# Fitting a nanobody to a glyoxalase-family protein

How can one binder satisfy greasy rings, charged side chains and backbone polar groups at once? This site, on a glyoxalase/fosfomycin resistance/dioxygenase domain-containing protein, mixes all three across helices, strands and loops. Covering nonpolar surface is favorable, but any polar group stripped of water needs a new partner.

Target sequence: MSKPETVDEKQAAPMAPFHLAVPVHSMKEAKHFYGTILALQEGHGTTQYQIYNMWGHQLVIHDAGPTYRCLDLPVAHDEIPMPHFGVCLSVPEFQWLAKHLTTQRVTFHIKPHVRYEGTHGEQWKMFLKDPSGNNLEFKALRDATKLLAKYDV

Starting nanobody: QVQLQESGGGLVQPGGSLRLSCAASGSISDLYVMGWYRQAPGKQREQVATIVDEDLISYADSVKGRFTISRDNAKNTVYLQMNSLKPEDTAVYYCNALPGLRGGKPVDSWGQGTQVTVSS

Computed backbone of the complex, before any changes:
Amino acid sequence: MSKPETVDEKQAAPMAPFHLAVPVHSMKEAKHFYGTILALQEGHGTTQYQIYNMWGHQLVIHDAGPTYRCLDLPVAHDEIPMPHFGVCLSVPEFQWLAKHLTTQRVTFHIKPHVRYEGTHGEQWKMFLKDPSGNNLEFKALRDATKLLAKYDV
Amino acid sequence: QVQLQESGGGLVQPGGSLRLSCAASGSISDLYVMGWYRQAPGKQREQVATIVDEDLISYADSVKGRFTISRDNAKNTVYLQMNSLKPEDTAVYYCNALPGLRGGKPVDSWGQGTQVTVSS
């Protein structure tokens, strides 16, 4: 008897893909980061840009020349780097990515950790930078149906 | 390809303990996320515990403090120690192995399941 797929996967309605383009200072270094370190599937690209499949969303890196660096504007109190982008993953997807990045010897800007443990808002979070200083956040809610929930924390 | 075989289920009294084992074979690695899920009659399958590393463990709220997931990479085996069992824990328990995210749609592997029944 074949195993059923998880009910959560079958119940999820498809969402329109998000699209984001970010500048990078070196296409070679950025392709190594997004394609090898993050293990994203490559789509169409030229010498000037590259499309990546970012968990079903479209990420495009664009060559912005060798002097480009992201301006880091941390939000006060929380030291959250701004701007940032990323994906809300399932917990197992987050767990895999965190371990994979650790084996790739990535230096995290904010290490993988749990916030709001023991509540409905429990989530994993981590932050890292690409070679141009663009900020990425990955997070995972224990209950994916709570993406837009309000928390008493 | 990964094959998973669960063992250790059975009938137990409330307050009792069981230890589930899941032996993995095939193209398994320590980068796979291993986990236990359960499904009671008439309910959706739910996560019980998932582990990739000792510092990367997740438990469902209903089992925290009572269940412990662990992993022996030398034996490619994941365990679920279940203590203080309650009738609400009665379910078929499934082992799961999730490989890395390639192309954004990983295909996980499932065991056949093992029945756990908590009853007087």
């Amino acid at each position: 008897m074949s195993k059923p797929e998880t009910v959560d996967e079958k119940q999820a309605a498809p969402m329109a893909p998000f699209h984001l383009a970010v500048p990078v200072h070196s296409m070679k270094e950025a392709k190594h980061f997004y394609g090898t370190i993050l293990a994203l599937q490559e789509g169409h690209g030229t010498t000037q840009y590259q499309i990546y499949n970012m968990w079903g969303h479209q990420l495009v890196i664009h060559d912005a020349g060798p002097t480009y660096r992201c301006l880091d504007l941390p939000v006060a109190h929380d030291e959250i780097p701004m701007p940032h982008f990323g994906v809300c993953l399932s917990v197992p997807e987050f767990q895999w990515l965190a371990k994979h990045l650790t084996t790739q010897r990535v230096t995290f800007h904010i290490k993988p950790h749990v916030r709001y443990e023991g509540t409905h808002g429990e989530q994993w979070k981590m932050f890292l930078k690409d070679p141009s200083g663009n900020n990425l956040e990955f997070k995972a809610l224990r209950d994916a149906t709570k993406l837009l929930a309000k928390y008493d924390v | 390809q990964v094959q998973l075989q669960e063992s250790g289920g059975g009938l137990v009294q409330p307050g009792g303990s069981l230890r589930l084992s899941c032996a993995a074979s095939g193209s398994i690695s320590d980068l796979y996320v291993m986990g236990w899920y359960r499904q009671a009659p008439g309910k959706q399958r739910e996560q019980v515990a998932t582990i990739v590393d000792e510092d990367l463990i997740s438990y469902a709220d209903s089992v925290k403090g009572r269940f412990t997931i662990s992993r022996d990479n030398a034996k490619n085996t994941v365990y679920l120690q279940m203590n203080s069992l309650k009738p609400e824990d009665t379910a078929v328990y499934y082992c799961n192995a999730l490989p890395g995210l390639r192309g954004g749609k990983p295909v996980d592997s499932w065991g056949q399941g093992t029945q756990v029944t908590v009853s007087s």

All structures and outcomes here were computed, not measured. Numbering is sequential along each chain, not by antibody convention.

Initially, the binder's CDR1 and CDR2 lay against the target helix bearing Gln95, Trp96 and Lys99, and CDR3 reached target Pro92 and Trp55. Framework residues Asp61 and Lys64 formed salt bridges nearby. Each variant was compared with its parent, the best design up to then. Residues belong to the binder unless assigned to the target.

## 1. Arg102→Ser

Arg102→Ser, in CDR3, improved predicted binding. Arginine had made no steady contact, whereas serine hydrogen-bonded to the backbone of target Leu38 and packed against target Ala39 and Trp96. A short polar side chain probably reached that backbone more easily. This variant became the parent.

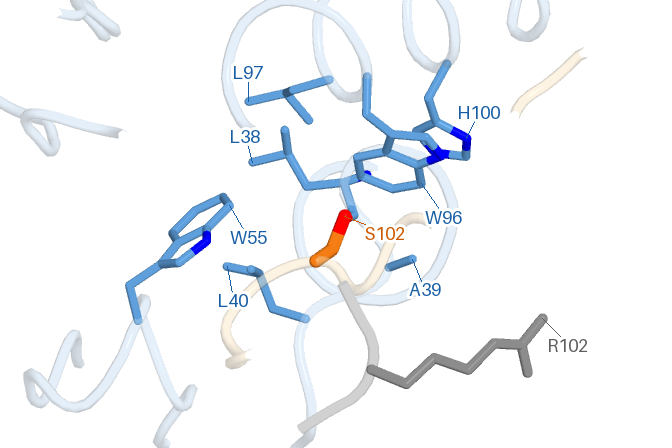
Arg102→Ser near target Leu38, Ala39 and Trp96, with the old binder laid onto the new pose (old side chain gray, new orange, target blue). Dashes in these pictures mark polar contacts in a single prediction; only those that persist from model to model count as bonds in the text.

## 2. Leu56→Asn/Gly104→Tyr

Leu56→Asn/Gly104→Tyr was predicted to be harmful and was dropped. In CDR2, asparagine still hydrogen-bonded to target Gln95 but lost leucine's packing against target Ala98, Lys99 and Trp124. Tyr104 only grazed the target, and the binder shifted. Losing nonpolar cover is a plausible cause, though neither mutation was tested alone.

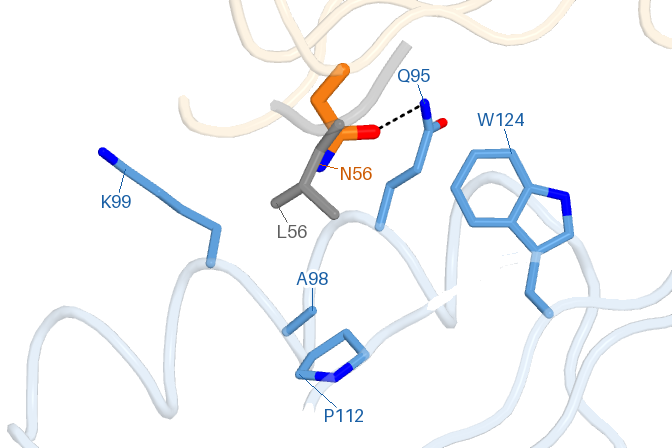
Leu56→Asn beside target Gln95, Ala98, Lys99 and Trp124.

## 3. Leu101→Ser

With Leu101→Ser in CDR3, predicted affinity held, and the parent stayed. Both side chains merely brushed target Trp55 and Trp96, so there was apparently little packing to lose.

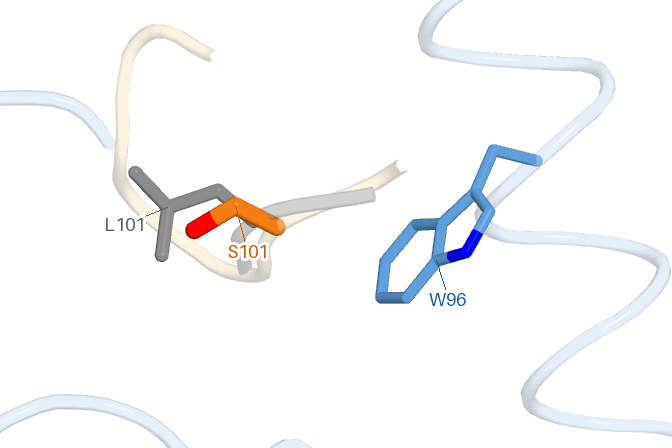
Leu101→Ser near target Trp96.

## 4. Ser58→Gln/Leu101→Phe

Ser58→Gln/Leu101→Phe gave a binder expected to grip less firmly, so it was discarded. Both positions had been marginal contacts. Gln58, in CDR2, now packed against target Val91 and Arg142 and hydrogen-bonded to target Trp124, while Phe101 rested on target Trp55 and Trp96. These gains do not explain the decline.

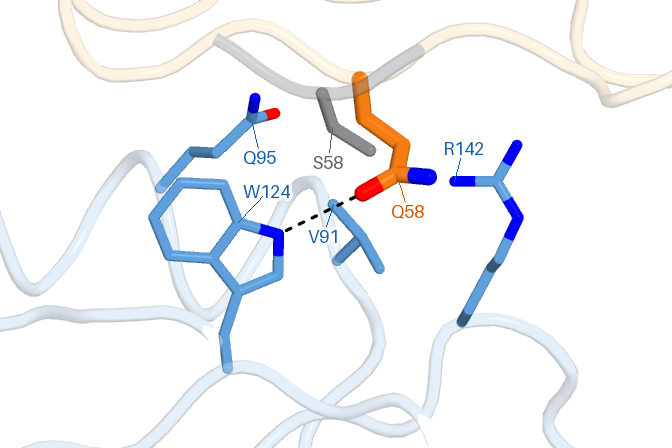
Ser58→Gln among target Val91, Gln95, Trp124 and Arg142.

## 5. Asp53→Tyr/Gly100→Ser

With Asp53→Tyr/Gly100→Ser, predicted binding was far weaker, and the parent stood. The variant could not be placed reliably on the target. Tyrosine removed the CDR2 carboxylate that had paired with target Lys99, and serine may have restricted CDR3, where glycine had skimmed target Trp96. Either could have been responsible.

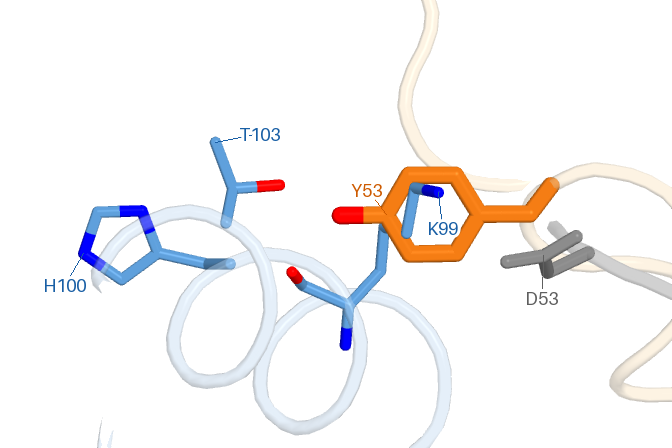
Asp53→Tyr near target Lys99, His100 and Thr103, with the variant laid onto the parent's pose.

## 6. Gly103→Pro

Gly103→Pro brought a decline in predicted binding and was not kept. This CDR3 glycine had shared a backbone hydrogen bond with target Trp55. Proline made no lasting contact, and the binder moved. Its ring removes the amide hydrogen and restricts the backbone, either of which could have broken the pairing.

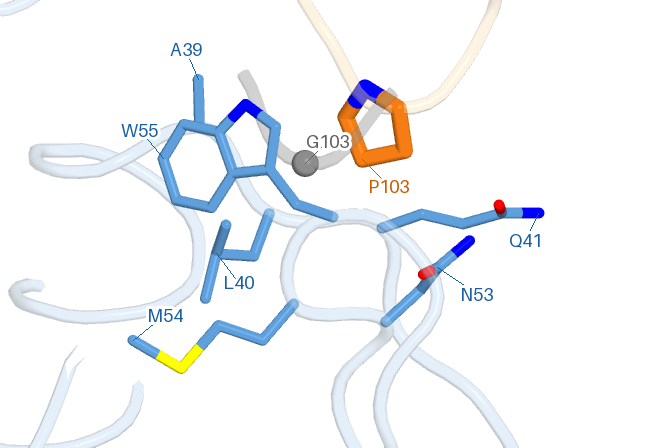
Gly103→Pro near target Gln41, Asn53 and Trp55.

## 7. Leu31→Gln/Met34→Leu

In CDR1, Leu31→Gln/Met34→Leu was predicted to be beneficial and became the parent. Leu31 had packed only against target Lys99. Glutamine added packing with target Trp96 and His100 and a hydrogen bond to that tryptophan's backbone. Asp30 also formed a salt bridge with target Lys99. Position 34 had no steady contact either way, but an indirect contribution remained possible.

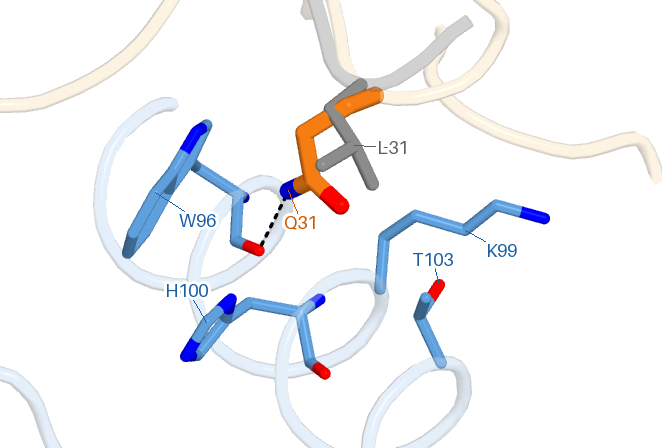
Leu31→Gln beside target Trp96, Lys99 and His100.

## 8. Ser58→Asp/Pro99→Leu

Ser58→Asp/Pro99→Leu raised predicted affinity and was carried forward. Where serine had hardly engaged, aspartate packed against target Val91, Trp124 and Arg142, hydrogen-bonded to the tryptophan and formed a salt bridge with the arginine. Leu99, in CDR3, kept proline's backbone hydrogen bond to target Trp96, while Asp30 lost its salt bridge.

Charge pairing might explain why aspartate fared better than the neutral glutamine of variant 4, but the accompanying mutations differed.

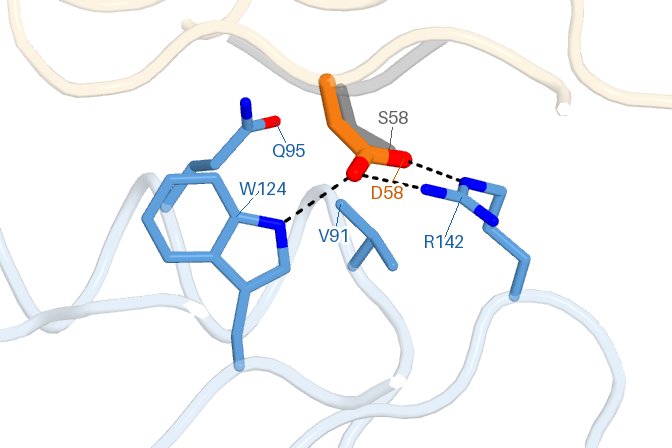
Ser58→Asp among target Val91, Trp124 and Arg142.

## 9. Asp30→Glu

Asp30→Glu yielded a binder expected to grip about as firmly, and the parent remained. Both CDR1 acids only brushed target Lys99, so extra length did not restore the salt bridge.

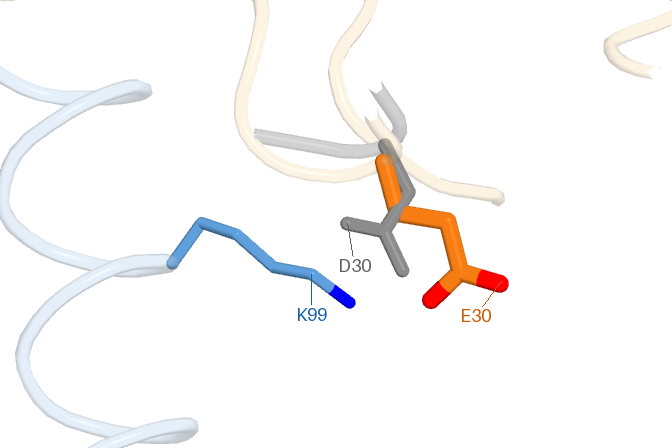
Asp30→Glu near target Lys99.

## 10. Asp58→Gly/Leu99→Phe

With Asp58→Gly/Leu99→Phe, predicted binding was weaker, and the pair was dropped. Glycine gave up aspartate's packing, hydrogen bond and salt bridge, while Phe99 kept the backbone bond to target Trp96. This supported a role for Asp58 without isolating it.

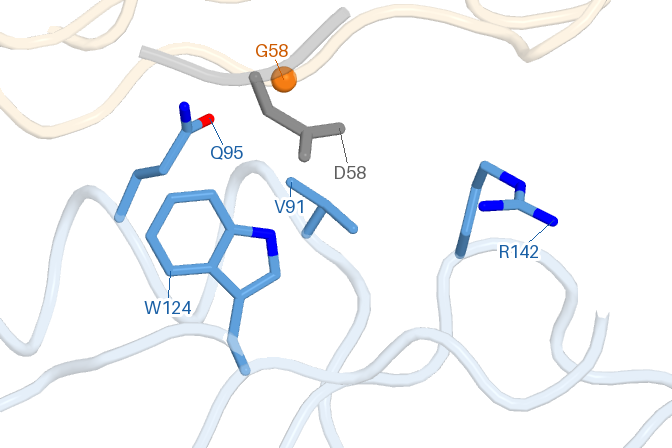
Asp58→Gly near target Val91, Trp124 and Arg142.

## 11. Asp55→Asn/Pro106→Val

Asp55→Asn/Pro106→Val left predicted binding essentially unchanged and was not adopted. Position 55, in CDR2, stayed at the fringe of target Trp124. In CDR3, Val106 and Leu98 gained packing against target Glu93, evidently to little net effect.

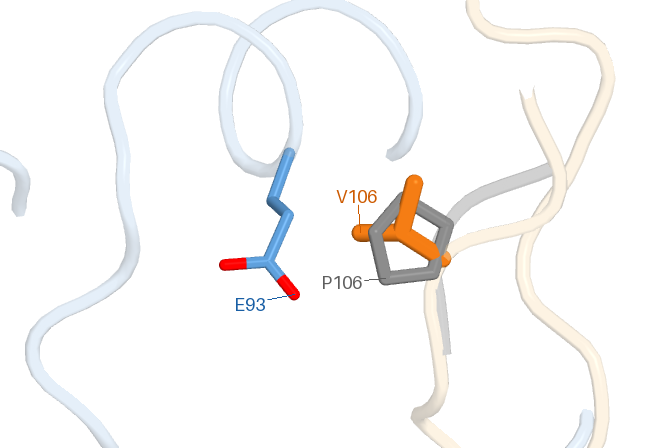
Pro106→Val beside target Glu93.

## 12. Gln31→Phe/Thr50→Asn/Leu101→Ile

Gln31→Phe/Thr50→Asn/Leu101→Ile was predicted to be harmful, and the parent stayed. Phe31 packed against target Lys99 and Thr103 but lost glutamine's contacts with target Trp96 and His100. In CDR2, Asn50 kept the backbone bond to target Gln95 but lost threonine's side-chain bond. Ile101 no longer packed against target Trp55. The blame could not be apportioned.

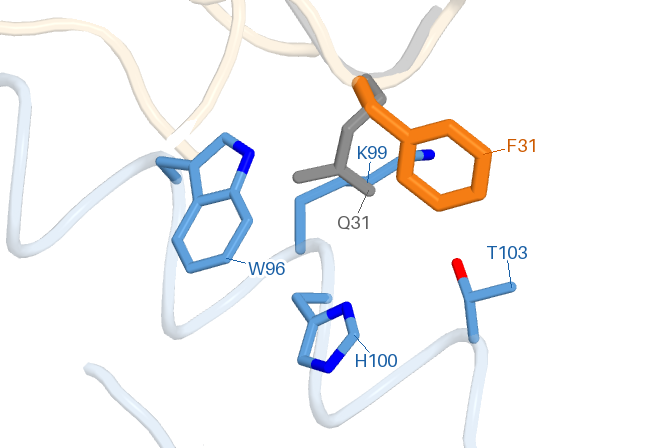
Gln31→Phe near target Trp96, Lys99, His100 and Thr103.

## 13. Gln31→Leu/Leu101→Ser/Gly103→Thr

With Gln31→Leu/Leu101→Ser/Gly103→Thr, predicted affinity rose, making this the parent. Leu31 gave up glutamine's hydrogen bond but packed against target Lys99 and His100. Ser101 traded packing for a backbone hydrogen bond to target Trp55, and Thr103 lay lightly alongside. Ser102 now paired backbone to backbone with target Trp55, bonded to the backbone of target Ala39 and packed against target Leu40.

Leu101→Ser alone had been neutral in an earlier parent, suggesting that the gain depended on its context, perhaps a better-seated CDR3.

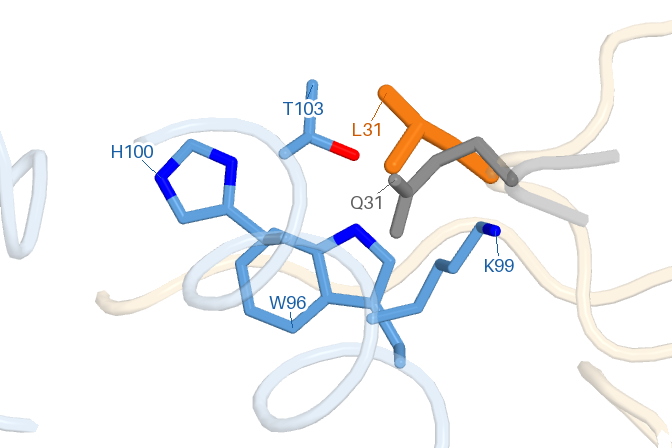
Gln31→Leu beside target Trp96, Lys99 and His100.

## 14. Thr50→Ser/Ser102→Trp

Thr50→Ser/Ser102→Trp gave a binder expected to grip less firmly and was discarded. Ser50 preserved the hydrogen bonds to target Gln95. Trp102 added packing against target Leu38, Trp96 and Leu97, and bonded to the backbone of target Leu38 instead of Ala39. The richer contacts leave the decline unexplained.

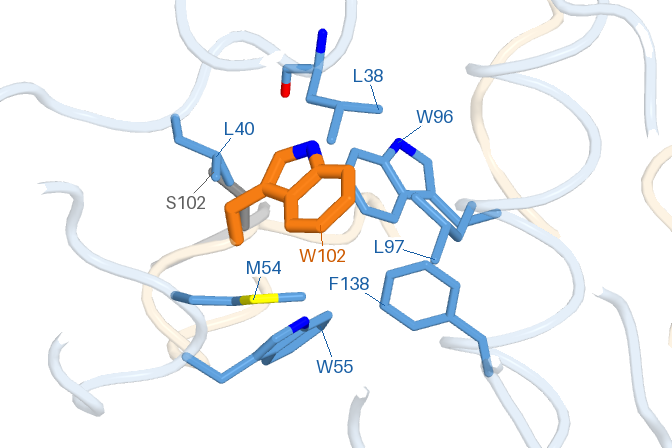
Ser102→Trp among target Leu38, Leu40, Trp55, Trp96 and Leu97.

## 15. Asp30→Val/Tyr59→Ser

With Asp30→Val/Tyr59→Ser, predicted binding was about the same, so the parent was retained. Val30 packed against target Lys99, and Ser59, in CDR2, made a backbone hydrogen bond to target Arg142. Both replaced glancing contacts, without net benefit.

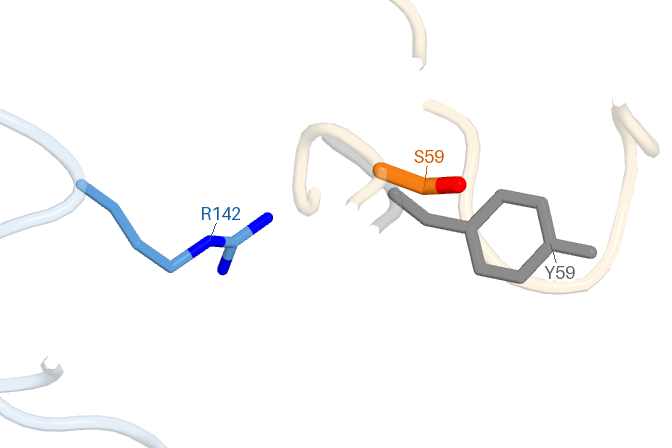
Tyr59→Ser beside target Arg142.

## 16. Ile57→Tyr/Gly100→Phe

Ile57→Tyr/Gly100→Phe lowered predicted binding and was dropped. Position 57, in CDR2, remained peripheral. Phe100 gained packing against target Pro92, Glu93 and Trp96 and a backbone bond to that tryptophan. However, hydrogen bonds from Leu56, Ser101 and Ser102 to target Gln95, Trp55 and Ala39, respectively, disappeared. The added bulk may have unseated them.

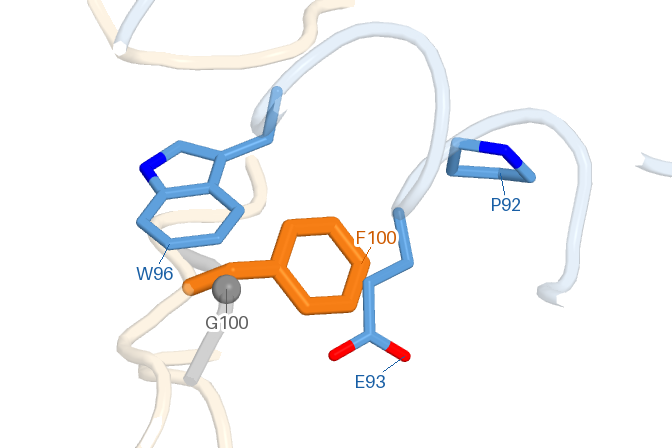
Gly100→Phe beside target Pro92, Glu93 and Trp96.

## 17. Leu99→Asn/Gly100→Leu

Leu99→Asn/Gly100→Leu was predicted to be harmful and was not kept. Both positions had only skimmed target Trp96; now asparagine hydrogen-bonded to it and leucine packed against it. Again Ser101 and Ser102 lost their bonds to target Trp55 and Ala39, suggesting that a side chain at position 100 disturbs the loop.

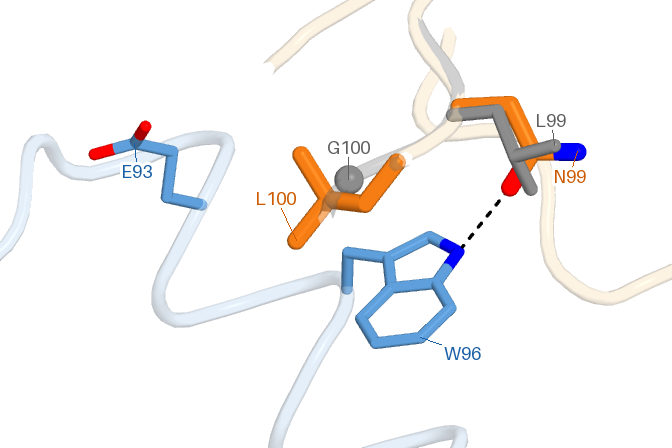
Leu99→Asn/Gly100→Leu near target Glu93 and Trp96.

## What this target wants from a binder

Variant 13 was the best overall, with a confidently modelled interface and far better predicted binding than the start. It carried Met34→Leu/Ser58→Asp/Pro99→Leu/Leu101→Ser/Arg102→Ser/Gly103→Thr.

Final nanobody: QVQLQESGGGLVQPGGSLRLSCAASGSISDLYVLGWYRQAPGKQREQVATIVDEDLIDYADSVKGRFTISRDNAKNTVYLQMNSLKPEDTAVYYCNALLGSSTGKPVDSWGQGTQVTVSS

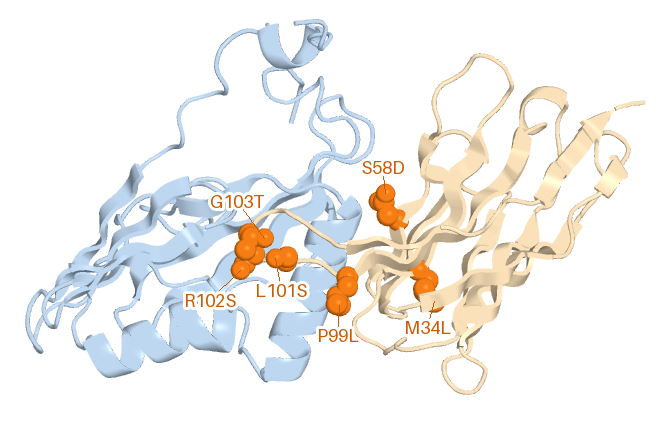
The final complex, with the target pale blue, the binder pale orange and side chains that differ from the start as orange spheres.

Along the target helix from Pro92 to His100, the predictions favor aliphatic cover from Leu31, Val33, Val52, Leu56 and Leu98, with Thr50 hydrogen-bonding to target Gln95. They favor complementary charges: Asp53 facing target Lys99, Asp58 and Asp61 facing target Arg142, and Lys64 facing target Glu117 and Glu122. In CDR3, they favor glycine at 100 and small polar residues at 101 to 103, with the serines bonding to target Trp55 and Ala39. Positions 30, 55, 59 and 106 appeared tolerant.

The predictions argue against proline at 103 and, less firmly because mutations came together, against replacing Gly100, placing bulk at 102, or removing Leu56, Asp53 or Asp58. They also caution against adding contacts for their own sake, since every variant that introduced an aromatic side chain fared worse than its parent.